Side-chain changes in a minibinder against 6-carboxy-5,6,7,8-tetrahydropterin synthase

The target is 6-carboxy-5,6,7,8-tetrahydropterin synthase, and the binder is an 80-residue miniprotein. All structures here are predicted, and the binding outcomes are computed from them rather than measured.

Target sequence: MKLGYIEHMDCAHFLPGHAKCGVLHGHTYKVEVIIEGENKTGMIMDFADMKQTIRTVLAQYDHRALNDFLEYPSVENICEMLHKRFREKWSFNFTVRVWEGEGKWAEL

Starting binder: GRKYNYDVSINLVPKKGTDLIVVTILIFRQKKTPSGENDGSLGSFAFGKFYEAKNTEKNIKKAEKIAEEALKKVIEEDEQ

In silico complex, binder last:
Amino acid sequence: MKLGYIEHMDCAHFLPGHAKCGVLHGHTYKVEVIIEGENKTGMIMDFADMKQTIRTVLAQYDHRALNDFLEYPSVENICEMLHKRFREKWSFNFTVRVWEGEGKWAEL
Amino acid sequence: GRKYNYDVSINLVPKKGTDLIVVTILIFRQKKTPSGENDGSLGSFAFGKFYEAKNTEKNIKKAEKIAEEALKKVIEEDEQ
């Protein structure tokens, strides 16, 4: 069974040397976290605990230029960065999908 | 009040190997929930500027002034 939770972060970024994305601009990123587990007790994970951990990780990047953390803050690299930060918090298996607007996403 | 809450941030990040900072000024609009709180899913980008400067009190105050003037313009445009 899969359990999912969505949070948002407001970030700016630019892609150095890119013809179109080389100028600072911003998005409200949608960050979707999915865990897979068994419903043995009626609950895979407490949503309050899940929410708190996700917001703690995202707070470091919220209202920031992602270029402060990544040399090339593409949606792929943002997804990898966030997955690494969540791995530091959790030892169980999870999936992170990062949406950059409608229809553009990366998943790890 | 306003249709939006405005989140203004000024970030100062030391540039490695120099006496400079990278100054980043961002403004995001947030739509309000019925209770008047921010709805993160309804945010939009309003203004962004970044530049390098020496880490001095004068340059920090200049960044604050740029942010204040930018916010005023954003609000004026949104109220039209």

The site spans two target strands, His8 to Ala12 and His25 to Thr28, along with loop residues Phe14, Leu24 and His63 to Ala65, and helical Asn67 and Asp68. The binder meets it mainly with three strands. The first carries Asp7, Ser9 and Asn11, the second Leu26, Phe28 and Gln30, and the third Gly43, Phe45 and Phe50. Each step makes one mutation in the current lead, the best design so far.

For Leu26→Val, in the binder's second strand, predicted binding is essentially unchanged. Leucine rests against target Ala12 and Arg64, while the shorter valine reaches only Arg64. Nearby hydrogen bonds rearrange, with binder Asn11 gaining one to target Asp68, which may offset the loss. The starting design remains the lead.

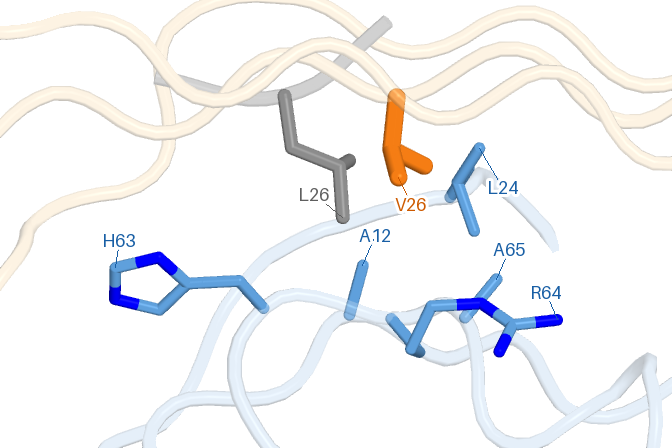
Binder Leu26→Val, with the old side chain gray, the new one orange, and target residues including Ala12 and Arg64 blue. The close-ups each come from a single predicted structure, whose polar contacts are dashed; the text counts only contacts that most of the models share.

Gln30→Ser, further along that strand, comes out about level with the current lead in predicted binding. Glutamine hydrogen-bonds to target Asp10, whereas serine makes no lasting contact. The bond seems to be worth little, perhaps because water serves Asp10 equally well. Gln30 is kept.

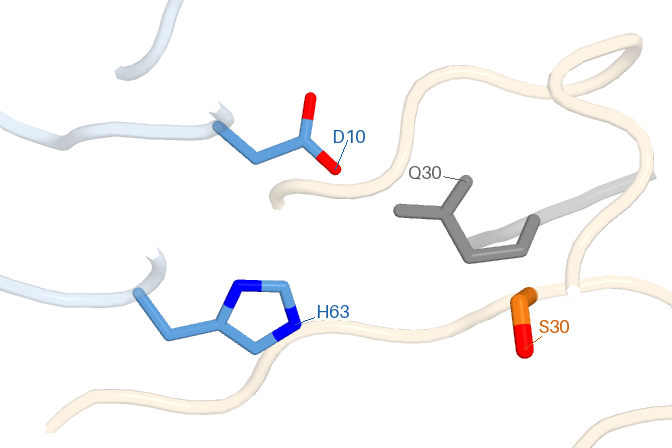
Binder Gln30→Ser beside target Asp10 and His63.

With Phe28→Lys in place on the second strand, the target is predicted to be engaged less well than by the current lead. The phenyl ring lies against target Asp10 and Cys11, and the lysine variant cannot be placed reliably. A positive charge near an aspartate sounds attractive, but a flexible chain apparently cannot replace the ring's flat surface.

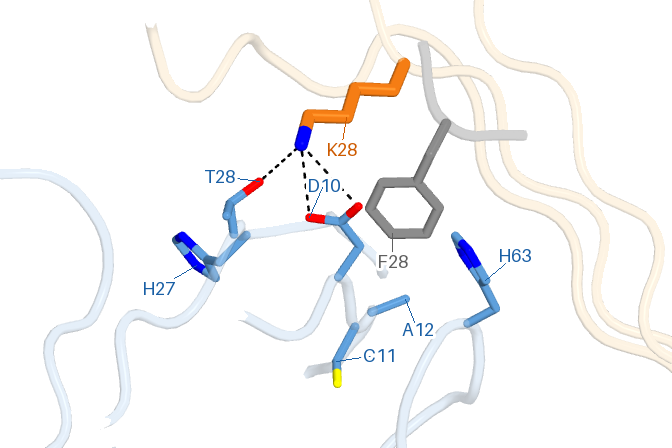
Binder Phe28→Lys among target Asp10, Cys11, His27 and His63.

If Ser9→Arg is made in the first strand, the current lead is expected to remain the better binder by far. Serine hydrogen-bonds to the backbone of target His63, and with arginine no trustworthy binding arrangement emerges. Crowding, or repulsion from target Arg64, is a plausible cause.

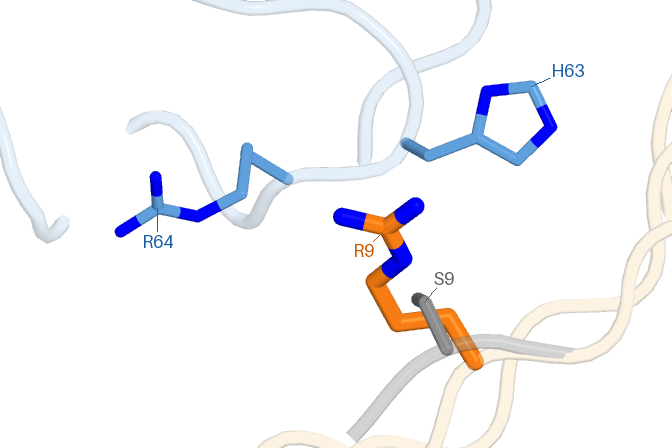
Binder Ser9→Arg with target His63 and Arg64.

The model estimates that Phe28→Leu greatly diminishes binding. The ring that covers target Asp10 and Cys11 is gone, and the binder's position becomes uncertain. Leucine is also hydrophobic, so greasiness alone seems insufficient here, and size and shape probably matter.

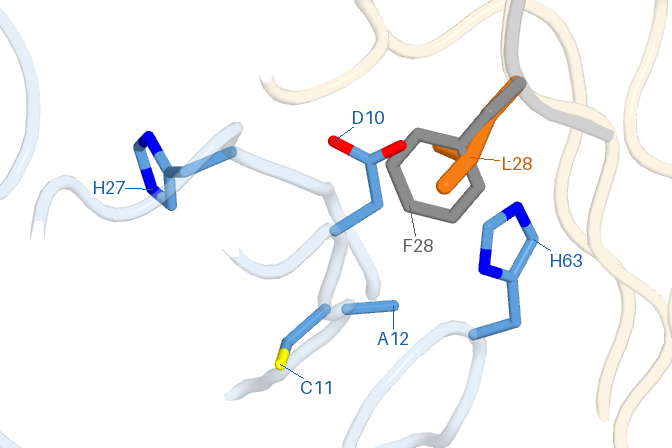
Binder Phe28→Leu, laid onto the earlier design's pose, with target Asp10, Cys11 and His27.

By the model's reckoning, the Val13→Ile variant binds about as well as the current lead. This first-strand valine only grazes target Arg64 and Asp68. Isoleucine settles against Arg64, and binder Thr24 and Phe50 both pick up target Ala65. The extra contact brings no clear advantage, so valine stays.

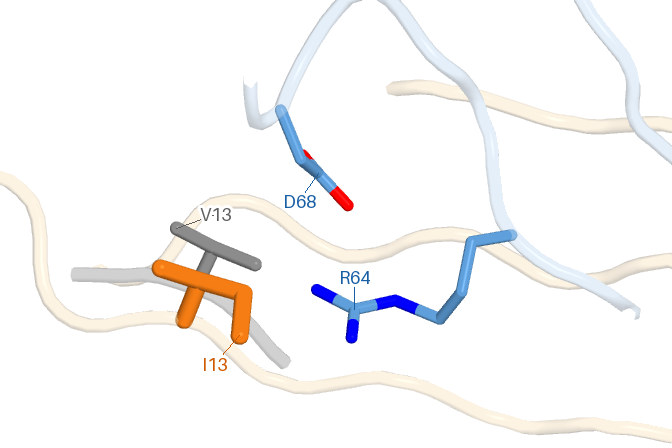
Binder Val13→Ile next to target Arg64 and Asp68.

For Leu26→Ser, the predicted change in binding is a large decrease. Leucine's packing against target Ala12 and Arg64 gives way to a complex too uncertain to interpret. Since valine is tolerated, the likely trouble is that serine is both small and polar, leaving too little nonpolar surface to bury.

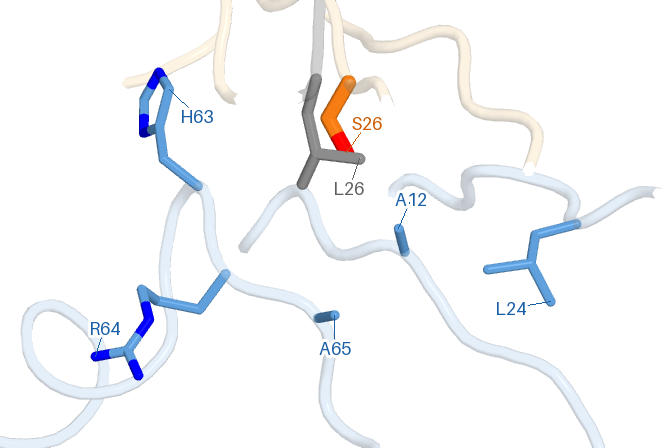
Binder Leu26→Ser with target Ala12, His63 and Arg64.

Gln30→Thr registers no real change from the current lead in computed binding and is not carried forward. Like serine, threonine gives up the hydrogen bond to target Asp10 and finds no stable partner, although binder Leu26 gains target Ala65 and binder Phe45 gains target Ala12. Again the glutamine's bond looks dispensable.

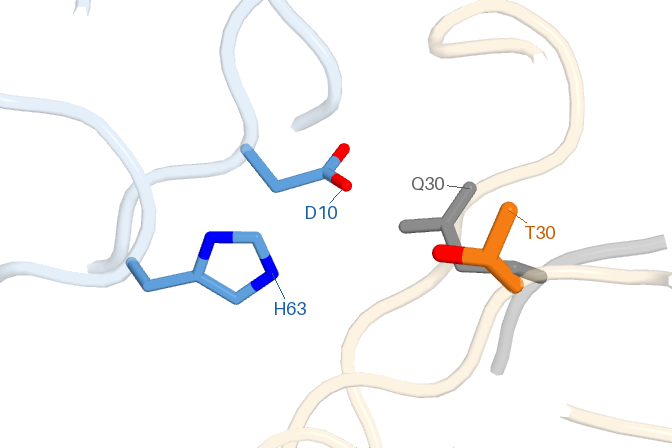
Binder Gln30→Thr near target Asp10 and His63.

With Gly43→Arg in place on the third strand, the target is predicted to be engaged better than by the current lead. Glycine offers a backbone hydrogen bond to target Thr28. Arginine instead lies against target Thr28 and Asp10 and forms a salt bridge with the aspartate, while binder Gln30 loses its bond there. Pairing that charge and adding packing probably account for the gain. This variant becomes the lead.

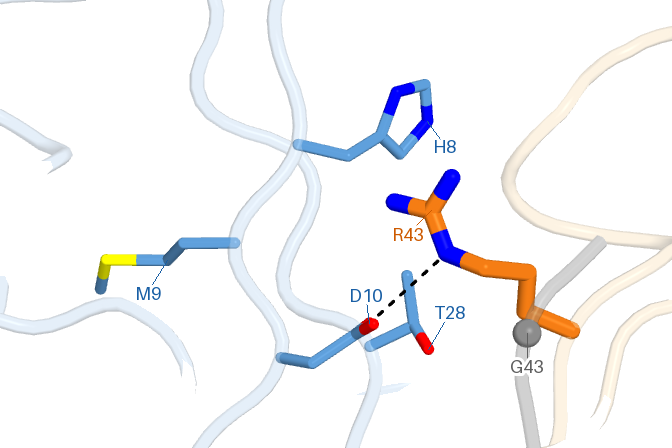
Binder Gly43→Arg with target His8, Met9, Asp10 and Thr28.

If Phe28→Asn is made, the current lead is expected to be much the better binder. In that lead the ring touches target Gly26 and His27 as well as Asp10 and Cys11, bridging both strands. The asparagine variant has no dependable placement, and a small polar amide presumably cannot cover the same ground.

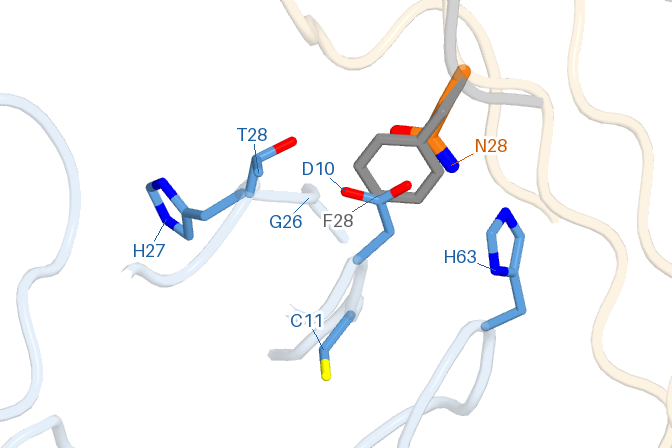
Binder Phe28→Asn, overlaid on the earlier design's pose, with target Asp10, Cys11, Gly26 and His27.

The model estimates that Leu26→Met weakens binding. Methionine keeps leucine's contacts with target Ala12 and His63 but trades Arg64 for Cys11. Meanwhile binder Phe28 loses target Cys11, and binder Arg43 loses its packing against target Asp10. The longer chain may be intruding on its neighbors, and leucine is retained.

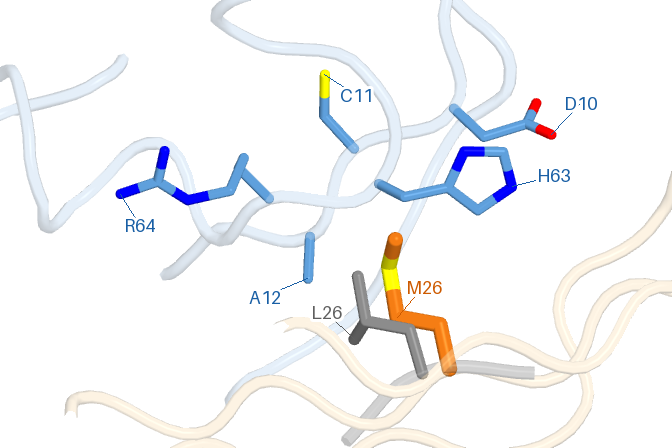
Binder Leu26→Met among target Cys11, Ala12, His63 and Arg64.

By the model's reckoning, the Gly40→Pro variant is a stronger binder than the current lead. This loop glycine hardly reaches target His8 and Thr28, whereas proline sits against His8, though binder Arg43 slips off Thr28. Proline also restricts the backbone, so it may hold the loop in a useful shape. It joins Arg43 in the lead.

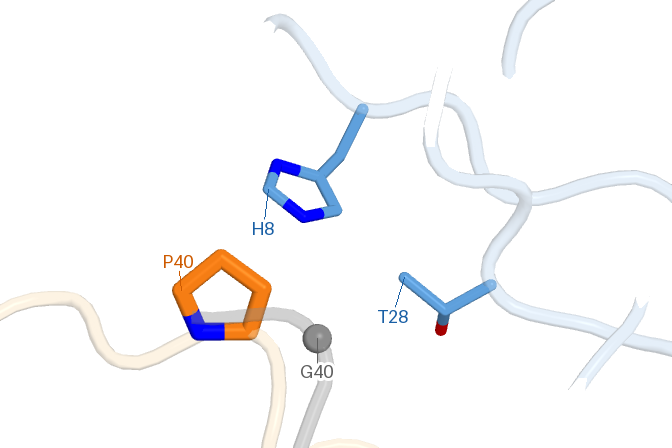
Binder Gly40→Pro beside target His8 and Thr28.

For Val13→Trp, the computed change in binding is a decrease. Tryptophan leans on target Arg64, which valine only brushes, but binder Leu26 loses that same arginine, and binder Thr24 and Phe28 lose target Ala65 and Cys11, respectively. Isoleucine reaches Arg64 without penalty, so the indole's bulk is the likely problem.

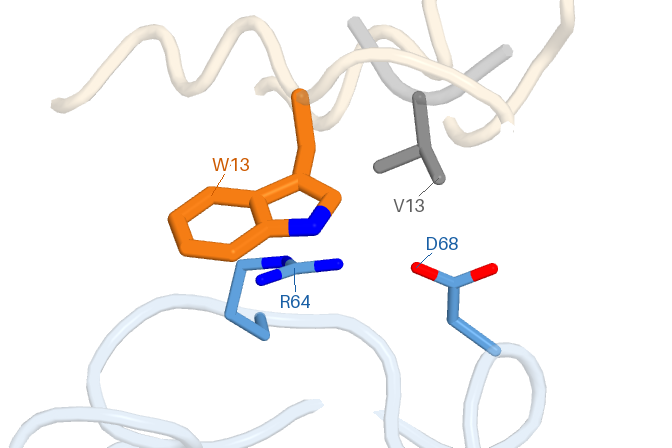
Binder Val13→Trp with target Arg64 and Asp68.

Phe28→Tyr comes out as a predicted regression from the current lead. Tyrosine still touches target Asp10 and His27 and adds hydrogen bonds to the backbone of Cys11 and His27, but the packing against Cys11 and Gly26 disappears. The new bonds may not repay the cost of stripping water from the hydroxyl and reseating the ring.

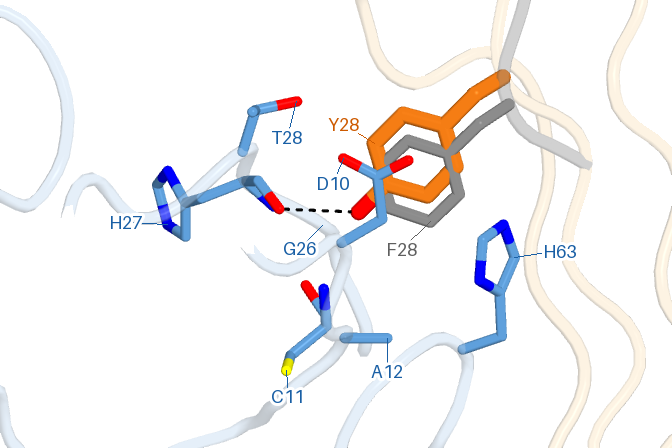
Binder Phe28→Tyr among target Asp10, Cys11, Gly26 and His27.

With Pro40→Ile in place, modelled engagement of the target is far worse than with the current lead. Proline rests on target His8, while the isoleucine variant cannot be positioned with any certainty. This suggests that the loop benefits from proline's compactness or backbone constraint, which a bulkier hydrophobic residue does not supply.

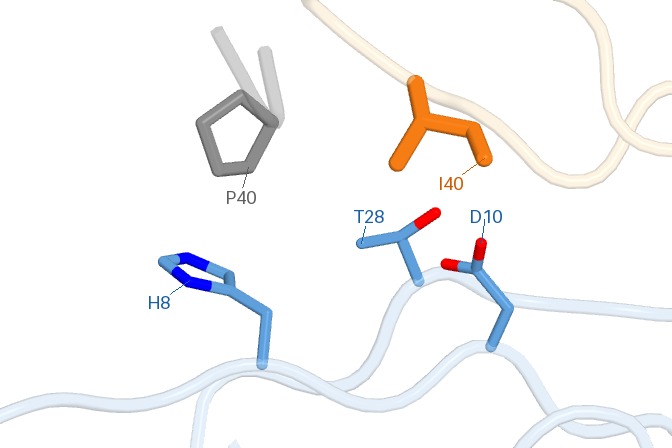
Binder Pro40→Ile, superimposed on the earlier design's pose, with target His8, Asp10 and Thr28.

If Val22→Thr is made in the second strand, the variant is expected roughly to match the current lead. The two side chains are similar in shape, and both merely skim target Asp68. Binder Arg43 regains target Thr28 with no evident benefit, and Val22 stays.

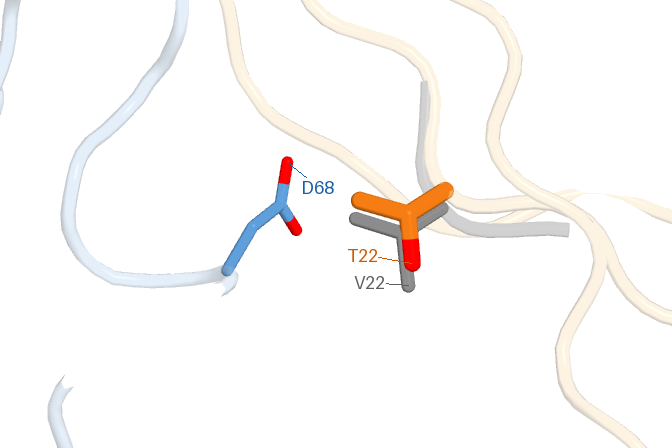
Binder Val22→Thr near target Asp68.

The model estimates that Phe50→Arg, in the third strand, boosts binding. Phenylalanine contacts target Phe14, Leu24, Ala65 and Asn67, and arginine exchanges all of that for a salt bridge with target Asp68. Binder Ser9 also recovers its hydrogen bond to the backbone of target His63, though some packing is lost elsewhere. The charge pair appears to be worth more here than the ring, and this variant takes the lead.

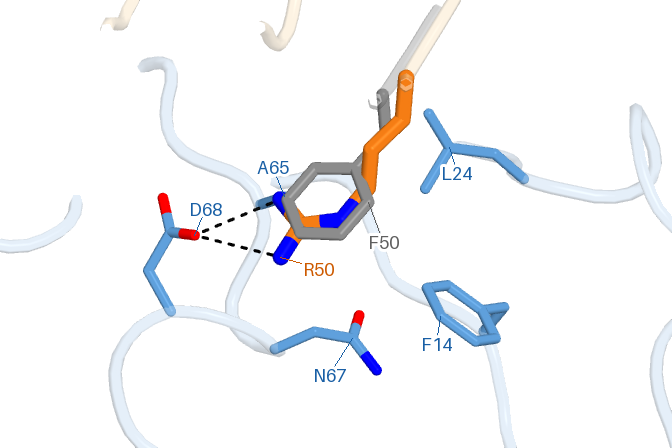
Binder Phe50→Arg with target Phe14, Leu24, Ala65, Asn67 and Asp68.

The best design overall carries Gly40→Pro, Gly43→Arg and Phe50→Arg, and is predicted to bind far better than the start, with a confidently modelled interface.

Final binder: GRKYNYDVSINLVPKKGTDLIVVTILIFRQKKTPSGENDPSLRSFAFGKRYEAKNTEKNIKKAEKIAEEALKKVIEEDEQ

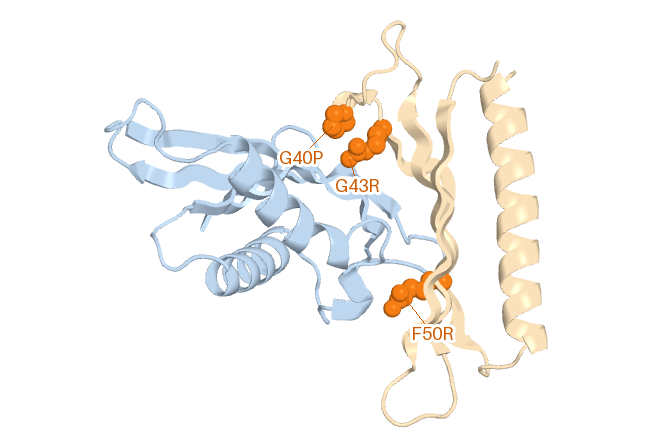
The whole final complex, with the target pale blue, the binder pale orange, and side chains that differ from the start as orange spheres.

Against this target, the predictions favor a nonpolar center flanked by well-placed positive charges. At the center, binder position 28 prefers phenylalanine, lying against target Asp10, Cys11, Gly26 and His63, and even tyrosine falls short. Position 26 suits a branched aliphatic residue, with leucine covering target Ala12, His63 and Arg64 and valine tolerated in the starting design. On the flanks, binder arginines at 43 and 50 pair with target Asp10 and Asp68, and proline at 40 sets the loop against target His8.

Binder position 9 is best left as serine on this evidence. Binder Asp7, Asn11 and Phe45 also contact the target, but their preferences are untested. The modest changes tried at binder positions 13, 22 and 30 make little predicted difference.

The predictions argue against replacing the binder's Phe28 or Pro40, against serine or methionine at 26, and against tryptophan at 13. They also make positive charge a matter of location: it is favored at 43 and 50, where it reaches an aspartate, and disfavored at 9, near target Arg64, or in place of the central ring.